SlmA, here from Actinobacillus pleuropneumoniae serotype 7, is a nucleoid occlusion factor, a protein that keeps bacteria from dividing across their chromosome. The site is a helical surface together with the N-terminal tail, and the binder is a nanobody.

Target sequence: MIQPTVKMPKKSVKERQQQVLEVLIGLLNSEDGMQRVTTERLAKAVGVSEGALYRYFPSKTKMFEALIERIEQTLTGYINASKRKENTTASTVKAILYTVIEFARKNPGVTRILTGHALMFEDDQLKARVAKFFDGLEFQFANILQMSKLREGKTFEDERALAGYLVNFCEGQFLRLVRSNFSYNQHQHFEKQWALIKPLFE

Starting nanobody: QWQLVESGGGLVQAGGSLRLSCTASGFEVPFHDMGWYRQTAGNEREWVAFISILNFISYADSVKGRFTISRDNAKNTVYLQMNSLKPEDTAVYYCAAYDRNTKKESWGQGTPVTVSS

Co-folded model of the target and the binder:
């Protein structure tokens, strides 16, 4: 068993906060991950009282915000790795699209958050936080396109429009994953879809 | 084709350090939960460290504060930095990967670590 589930009677506050987020994403990953996650359900899954949860996070909204921040940090790491590994703008964009979409496919709870399906019963400020996440992704794509002149002498007529297109492509894939309950095989379609848009980045 | 290859094991004096590496081929480290396990003769494998695809990290109590798991997605590699080694850390260390979609586990062949007193 690689993925330990732990009920820990003595942990630091920081370790408990990590445990709460791990359990939360685990509930959202499960087959009933579209069901409402109440503080009672979360407390039971963590193995503490509801009151103890509030010692670690002042609200469920703060738990989701922390989880969205972790998702953002993880994807930024993938983007940076692609920028270091790939030699061209086109190959960098392709690698990031593949990685972001595959990450979503492997993480149902993440994708349910990013599409808003896991936020249906939550405070509306979380939808704004997800919007900020996608603004950040668009900014990352725009930067990659803008740096193409320095990297390989290529410019684009409208980097922001292309970046927005790439974000829309990712969000469309996320929605298909959620609607299909993660049975949609994007790997089967990705290479063909990339081939159609590849000339835009060469 | 699909392999995990551990390296970096060896002989070290108590109090010393080693860095283990685990490089994957045929699959992608960023899309898997990764872990380190160890095994002494006549015993079951013992979990040591874990890093999820969201970079949630956890350690066995016996190694907390001494071992650090990390990964480098560009190199398709997971590391275990082992500091302040003790003779009881002597074992064969295994890297493992878990695919959340297929629920398949993949294991390396192991790298031996010996900590002399």
């Amino acid at each position: 068993m690689i993925q330990p589930t732990v009920k820990m009677p003595k942990k630091s506050v920081k370790e408990r906060q990590q445990q709460v987020l791990e359990v939360l994403i685990g509930l959202l990953n499960s087959e009933d991950g579209m069901q409402r996650v109440t503080t009672e359900r979360l407390a039971k899954a963590v193995g503490v009282s509801e009151g103890a949860l509030y010692r670690y996070f002042p609200s469920k909204t703060k738990m989701f915000e922390a989880l969205i921040e972790r998702i953002e940090q993880t994807l930024t790491g993938y983007i940076n790795a692609s920028k270091r590994k790939e030699n061209t703008t086109a190959s960098t964009v392709k690698a990031i699209l593949y990685t972001v979409i595959e990450f979503a496919r492997k993480n149902p709870g993440v994708t349910r958050i990013l599409t808003g399906h896991a936020l249906m019963f939550e405070d509306d400020q979380l939808k704004a936080r997800v919007a900020k996440f996608f603004d950040g992704l668009e900014f990352q794509f725009a930067n990659i396109l803008q740096m193409s002149k320095l990297r390989e002498g290529k410019t684009f007529e409208d980097e922001r429009a292309l970046a927005g297109y790439l974000v829309n492509f990712c969000e469309g894939q996320f929605l298909r994953l959620v609607r299909s309950n993660f049975s949609y095989n994007q790997h089967q379609h990705f290479e063909k879809q990339w081939a159609l848009i590849k000339p835009l980045f060469e | 084709q699909w392999q995990l290859v551990e390296s970096g094991g060896g002989l070290v004096q108590a109090g010393g350090s080693l860095r283990l590496s685990c490089t994957a081929s045929g699959f992608e480290v960023p899309f898997h939960d990764m872990g380190w396990y160890r095994q002494t003769a006549g015993n079951e494998r013992e979990w040591v460290a874990f890093i999820s695809i969201l970079n949630f990290i956890s350690y066995a109590d016996s190694v907390k504060g001494r071992f650090t798991i990390s990964r480098d997605n560009a190199k398709n590699t997971v590391y275990l930095q082992m500091n302040s080694l003790k003779p009881e850390d002597t074992a064969v260390y295994y890297c493992a990967a878990y695919d959340r979609n297929t629920k398949k586990e993949s294991w390396g062949q192991g790298t031996p670590v010996t900590v002399s007193s």

All structures and effects on binding are computed, not measured. Numbering runs sequentially along each chain, without an antibody scheme.

At the start, Phe31 in the binder's CDR1 loop lies against target Tyr98, Thr99, Glu102, Phe103 and Lys106. In CDR2, Ile53, Leu54 and Phe56 rest on the target's helices, while the framework, Phe50 and CDR3 meet its tail.

## Step 1

Glu28→Asp and Pro30→Lys in CDR1, with Arg100→Ala in CDR3, are favored by the calculation and give the new running best. The shorter Asp28 loses a hydrogen bond to target Tyr98, Lys30 keeps proline's packing and backbone hydrogen bond with target Tyr78, and Ala100 sheds only glancing contacts. These contacts do not explain the gain, and no single substitution can be credited.

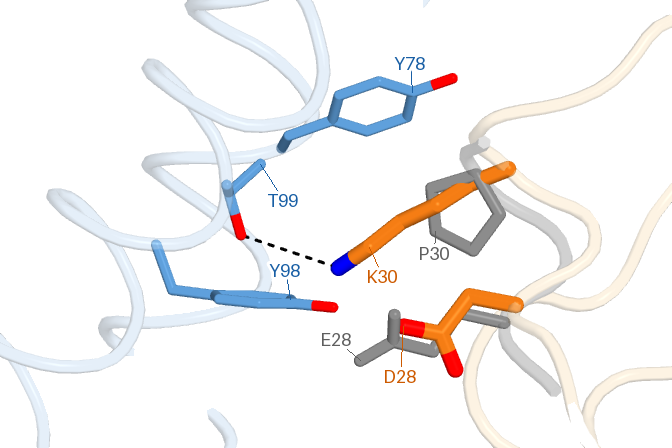
Pro30→Lys and Glu28→Asp near target Tyr78, Tyr98 and Thr99, with old side chains gray, new ones orange and target residues blue. Each close-up shows one of several predicted models, with close polar atoms joined by dashes; only those that persist from model to model count as bonds in the text.

## Step 2

Phe31→His is strongly disfavored. In the running best, the phenyl ring rests on target Tyr98, Thr99, Glu102 and Phe103; with histidine, the nanobody cannot be placed reliably. A smaller, more polar ring probably covers this patch poorly.

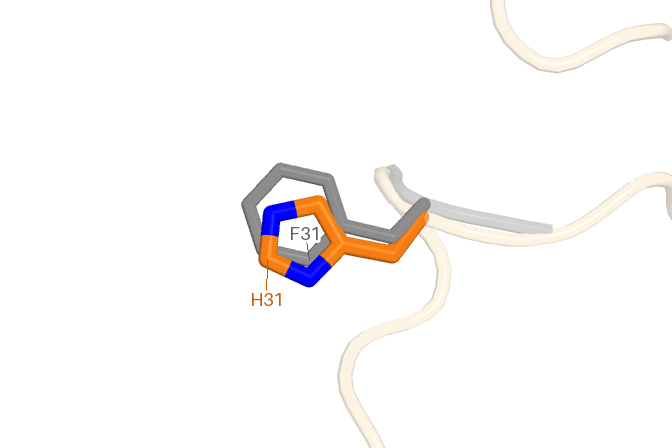
Phe31→His, with the old binder overlaid on the new pose.

## Step 3

The calculation strongly disfavors Leu54→Thr in CDR2, and the pose becomes uncertain. Leucine sits among target Ile25, Ile71, Phe103 and Val110, a hydrophobic cluster that short, polar threonine is unlikely to fill.

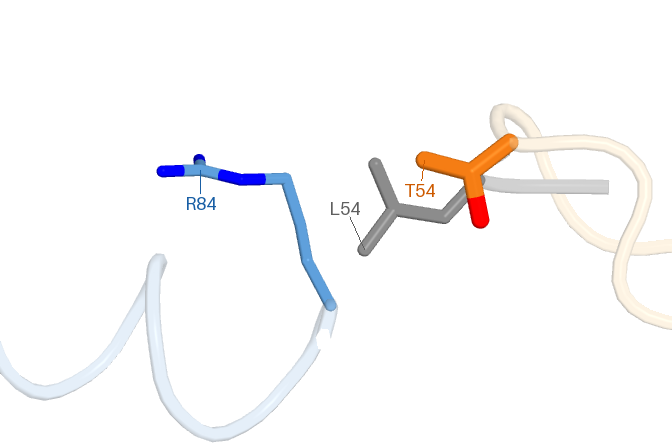
Leu54→Thr near target Arg84, with the old binder overlaid on the new pose.

## Step 4

Ile53→Gln in CDR2 is disfavored. Isoleucine touches target Phe103, Lys106 and Asn107, whereas glutamine keeps only Asn107, to which it hydrogen-bonds. Binder Leu54 also loses target Ile25 and Val110. The new bond apparently does not repay the lost nonpolar packing.

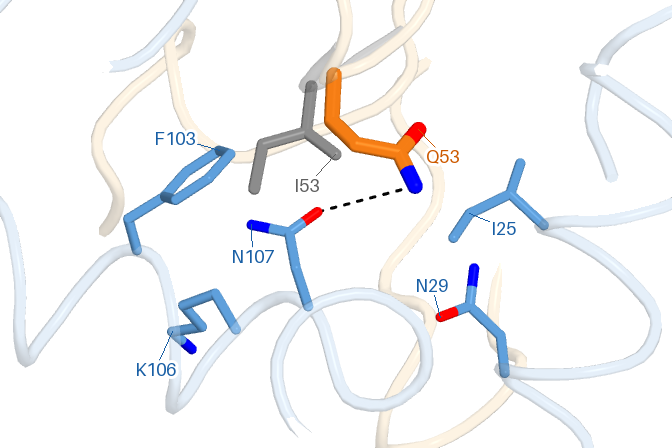
Ile53→Gln among target Ile25, Phe103, Lys106 and Asn107.

## Step 5

The reversions Asp28→Glu and Lys30→Pro, joined by Asn101→Gly in CDR3, are disfavored. Glu28 regains its hydrogen bond to target Tyr98 but approaches the like-charged target Glu102. Gly101 makes a backbone hydrogen bond with target Lys106, and binder Lys64 loses its salt bridge to target Glu15. Repulsion may contribute, but the substitutions cannot be separated.

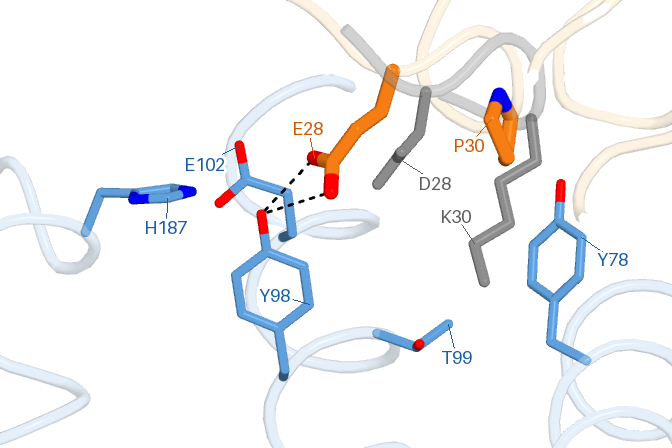
Lys30→Pro and Asp28→Glu near target Tyr78, Tyr98 and Glu102.

## Step 6

Together, Phe31→Ala, Leu54→Asp and Asn55→Phe are heavily disfavored, leaving no dependable pose. Asn55 only grazes the target, so likelier causes are removing the ring beside target Phe103 and putting a charge into the hydrophobic cluster.

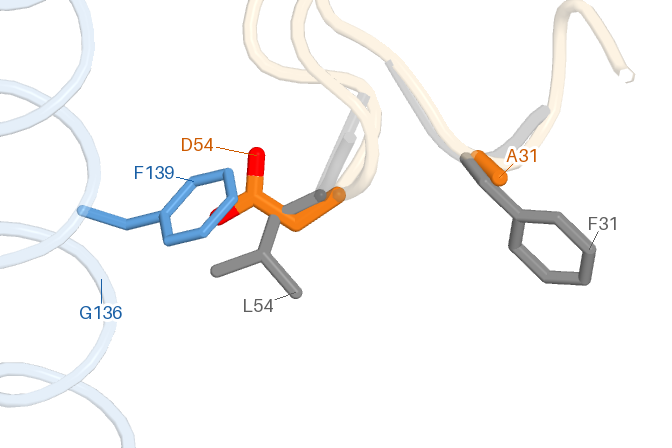
Leu54→Asp and Phe31→Ala in overlay, with target Gly136 and Phe139.

## Step 7

Lys30→Gly, His32→Tyr and Ile53→Phe are jointly neutral, so the running best stands. Gly30 keeps the backbone bond to target Tyr78 without the packing, and Tyr32, like histidine, meets target Lys106. Phe53 reaches target Ile25 and Val110, while binder Leu54 loses some contacts. Gains and losses may cancel.

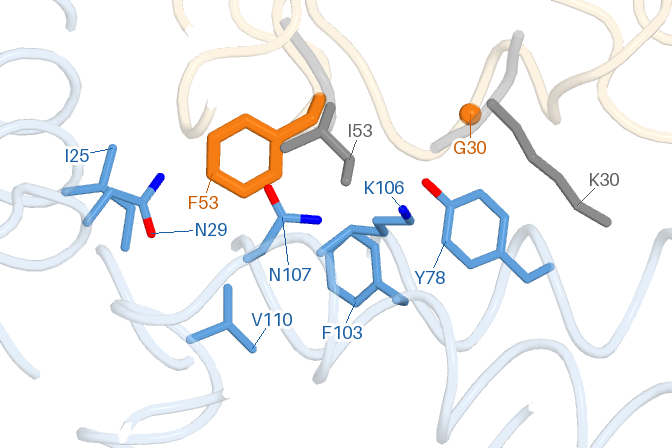
Ile53→Phe and Lys30→Gly with target Ile25, Tyr78, Phe103 and Val110.

## Step 8

Phe31→Val, His32→Glu and Leu54→Phe are strongly disfavored by the calculation. No trustworthy pose replaces the old packing around target Phe103 and Lys106. Positions 31 and 54 stay hydrophobic, suggesting that shape matters too, although the new charge at 32 could also be responsible.

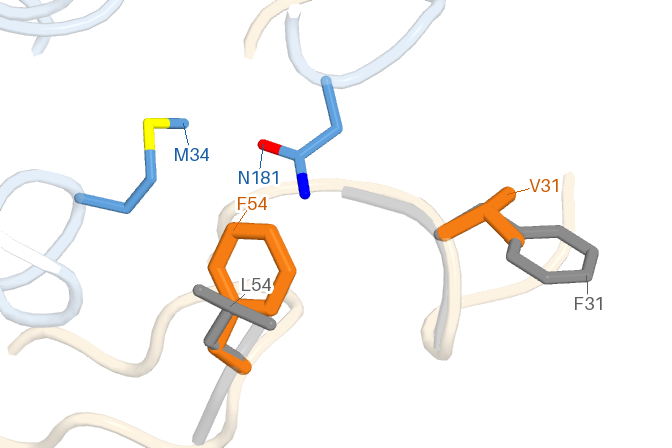
Leu54→Phe and Phe31→Val in overlay, with target Met34 and Asn181.

## Step 9

On its own, Phe31→Asn is strongly disfavored, and the placement is again unreliable. As with histidine, a smaller polar group seems unable to replace the phenyl ring against target Tyr98 and Phe103.

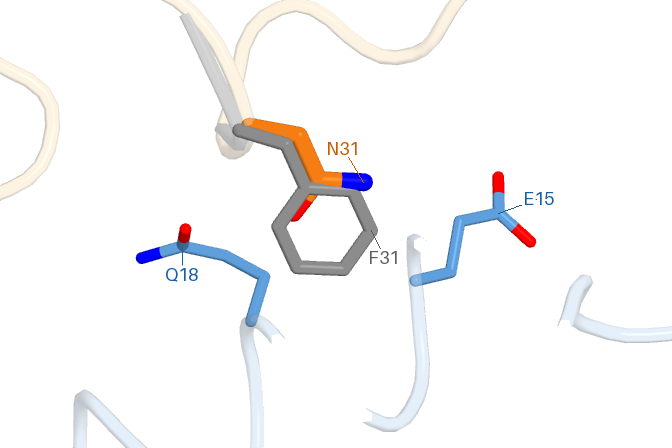
Phe31→Asn in overlay, with target Glu15 and Gln18.

## Step 10

Lys30→Leu makes little difference and is not kept. Leucine still lies against target Tyr78, while the backbone hydrogen bond to that residue now comes from binder Ile53. A positive charge at position 30 appears unnecessary.

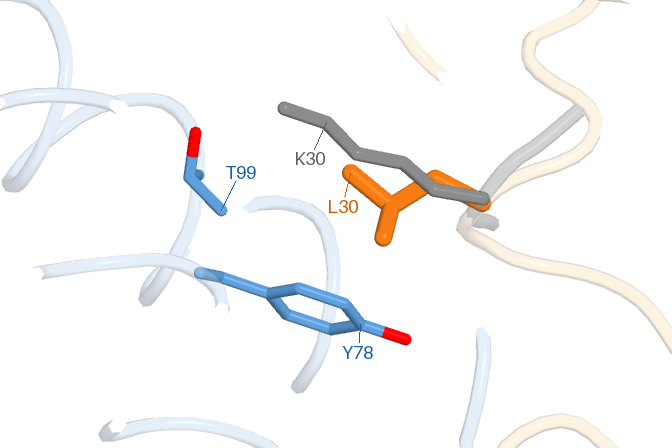
Lys30→Leu beside target Tyr78 and Thr99.

## Step 11

The calculation is indifferent to Ile57→Gln in CDR2, so isoleucine stays. Its backbone hydrogen bond to target Gln18 fades to a faint contact with glutamine, while binder His32 gains a hydrogen bond to target Lys106. The lost bond is either minor or offset.

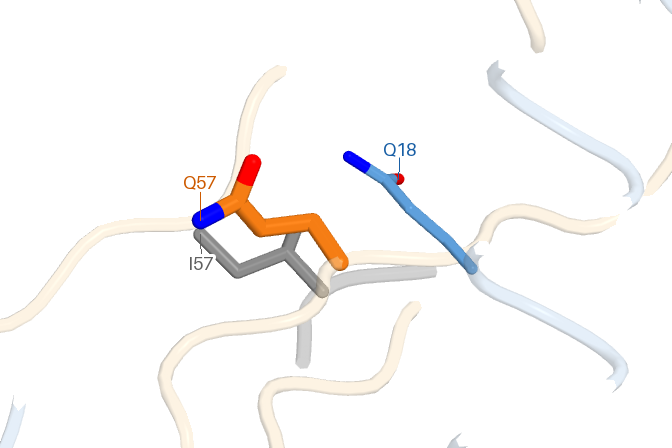
Ile57→Gln beside target Gln18.

## Step 12

Phe31→Gln, Ile53→His and Ile57→Leu are disfavored by a wide margin, with no credible pose. Phe31 and Ile53 both contact target Phe103, and both become more polar. The loss of Phe31 could suffice, given steps 2 and 9, but is not isolated here.

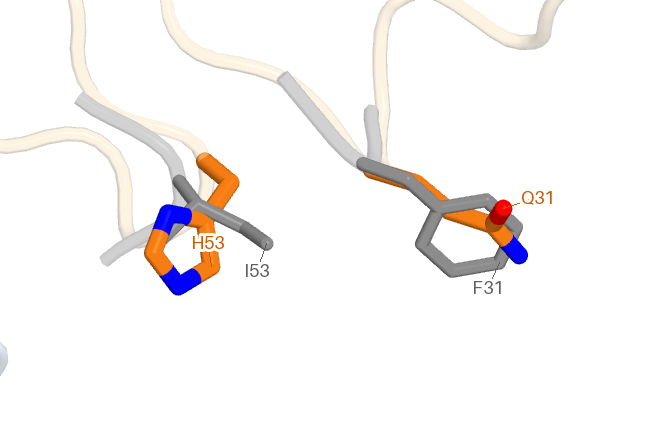
Phe31→Gln and Ile53→His, with the old binder overlaid on the new pose.

## Step 13

The calculation disfavors Lys30→Leu combined with Asn55→Ser and Asn101→Glu. Leu30 preserves the contacts with target Tyr78, and Ser55 remains peripheral. Glu101 forms salt bridges with target Arg105 and Lys106, which asparagine only brushes, but also nears target Glu102. That repulsion, or binder Leu54's lost backbone bond to target Arg70, may outweigh the bridges.

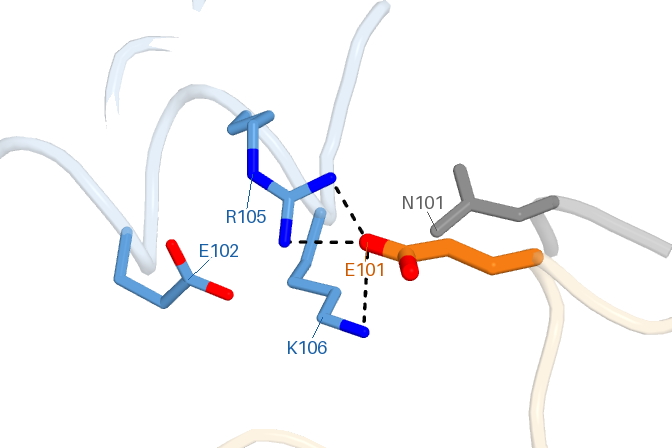
Asn101→Glu with target Glu102, Arg105 and Lys106.

## Step 14

Ile53→Phe, now alone, is favored and joins the running best. The ring keeps target Phe103 and Asn107, leaves Lys106, and adds Ile25 and Val110. Binder Leu54 trades target Phe103 and Val110 for packing against Arg70, and binder Phe31 gains a backbone hydrogen bond to target Asn107. A large nonpolar side chain probably fills the cluster better than isoleucine or glutamine.

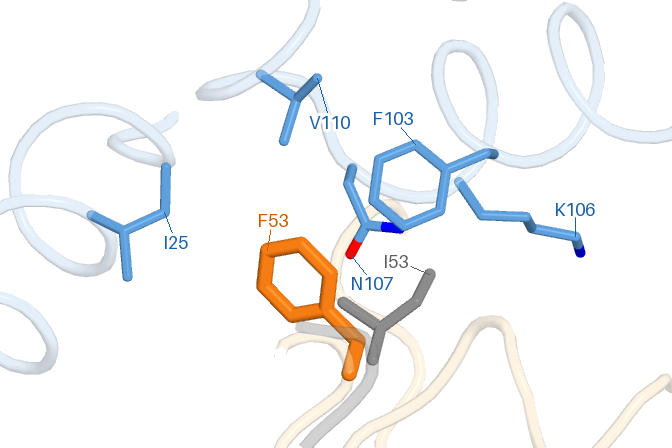
Ile53→Phe among target Ile25, Phe103, Asn107 and Val110.

## Step 15

Lys30→Ala, Phe50→Leu and Leu54→Ser are strongly disfavored, and no convincing pose emerges. All three side chains shrink. Losing leucine's packing against target Arg70, Ile71 and Thr74 is a plausible cause, echoing step 3, though the other substitutions may contribute.

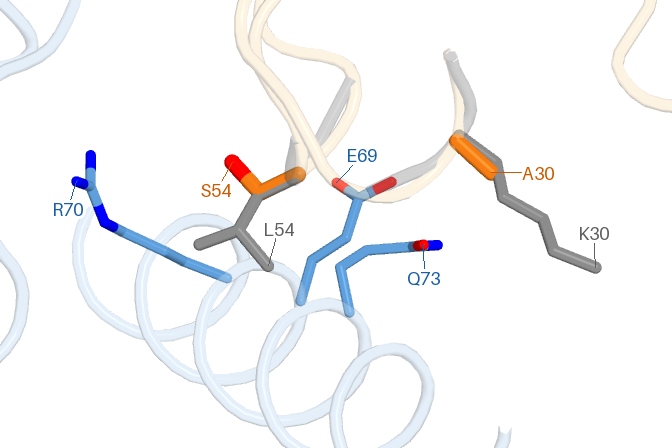
Leu54→Ser and Lys30→Ala in overlay, with target Glu69, Arg70 and Gln73.

## Step 16

His32→Tyr in CDR1 is disfavored. Tyrosine keeps the packing against target Lys106 and adds a hydrogen bond, so the local contacts do not explain the result. The cost may lie elsewhere: binder Phe50 loses target Ile2 and Glu22, and binder Asn55 loses its backbone bond to target Arg70.

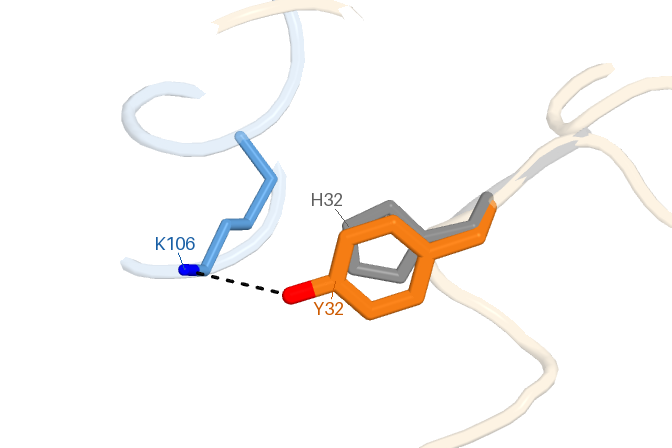
His32→Tyr beside target Lys106.

## Step 17

The calculation favors Ser58→Phe in CDR2, which is carried forward. Serine has no lasting contact, whereas the ring reaches Pro4 and Met8 in the target's tail and Gln18, Gln19 and Glu22 on the adjoining helix. Binder Ser52 also gains a hydrogen bond to target Glu22. The ring probably helps by burying unused surface between tail and helix.

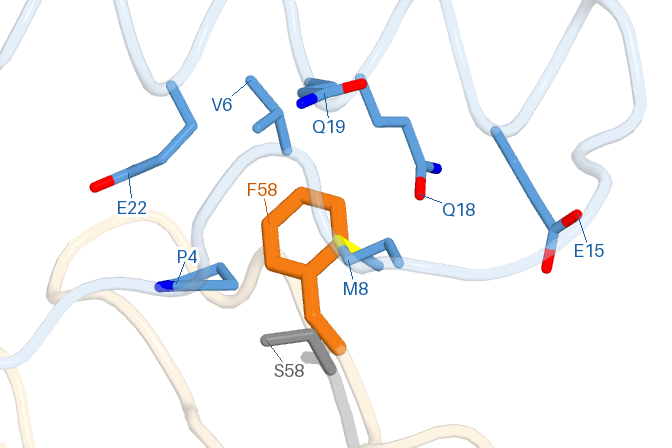
Ser58→Phe among target Pro4, Met8, Gln18, Gln19 and Glu22.

## Step 18

Phe50→Glu in CDR2 is neither favored nor disfavored, and phenylalanine stays. Glutamate gives up packing against target Ile2, Gln3, Pro4 and Glu22, and sets a like charge near Glu22. A new hydrogen bond from binder Asp33 to the backbone of target Met1 may compensate, but the contacts do not fully explain the tolerance.

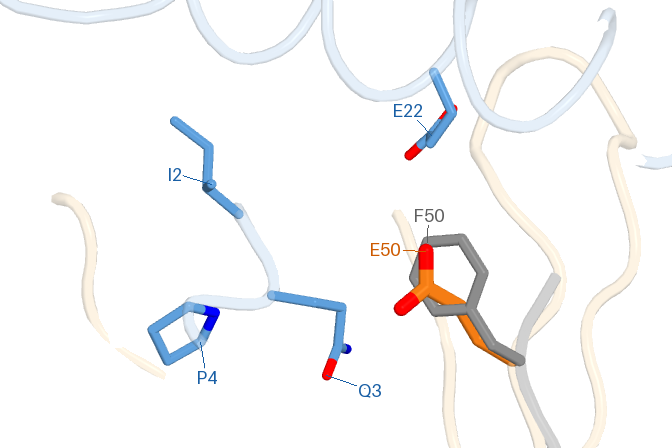
Phe50→Glu with target Ile2, Gln3, Pro4 and Glu22.

## Step 19

Tyr98→Phe in the binder's CDR3 leaves the prediction about the same and is not adopted. The ring keeps target Ile2 and loses Met1, suggesting that the hydroxyl contributes little.

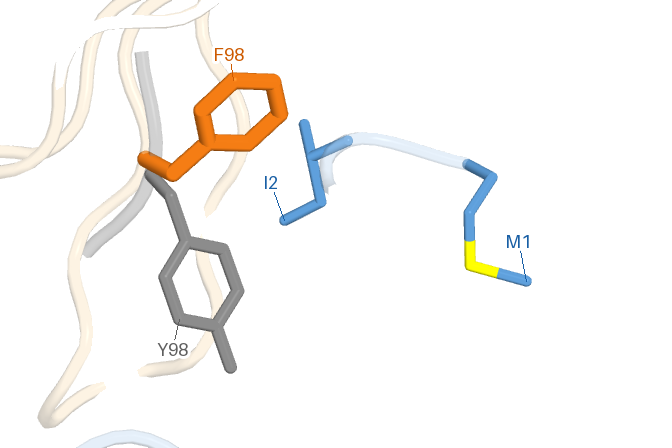
Binder Tyr98→Phe beside target Met1 and Ile2.

## The overall design

The best design comes from step 17 and carries Glu28→Asp, Pro30→Lys, Ile53→Phe, Ser58→Phe and Arg100→Ala. The calculation strongly favors it over the start, and its interface is predicted with confidence.

Final nanobody: QWQLVESGGGLVQAGGSLRLSCTASGFDVKFHDMGWYRQTAGNEREWVAFISFLNFIFYADSVKGRFTISRDNAKNTVYLQMNSLKPEDTAVYYCAAYDANTKKESWGQGTPVTVSS

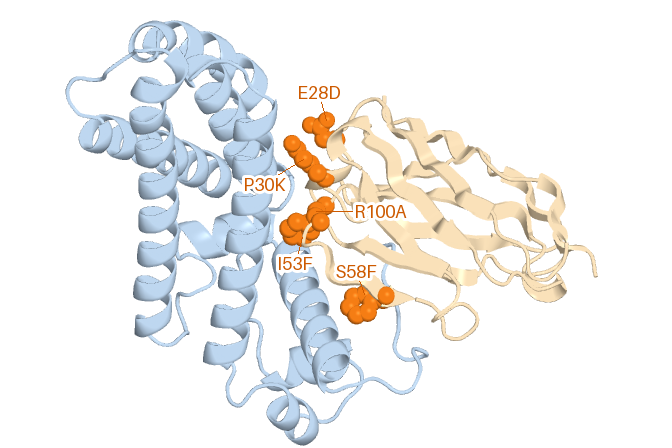
The final complex, with the target pale blue, the binder pale orange and side chains that differ from the start as orange spheres.

The predictions favor a binder that presses nonpolar side chains against SlmA's helices. They prefer phenylalanine at 31 against target Thr99, Glu102 and Phe103, and leucine at 54 against target Ile25, Ile71 and Phe103. Phenylalanine at 53 extends this core toward target Val110, and phenylalanine at 58 spans the target's helix and tail. Binder Phe56 also lies in the interface but is untested, while binder positions 30, 50, 57 and 98 tolerate the single substitutions tried.

The predictions argue against smaller or polar residues at binder positions 31 and 54, glutamine at 53, tyrosine at 32 and, less certainly, acidic side chains near target Glu102. On this surface, they favor well-fitted hydrophobic packing more consistently than added hydrogen bonds or salt bridges.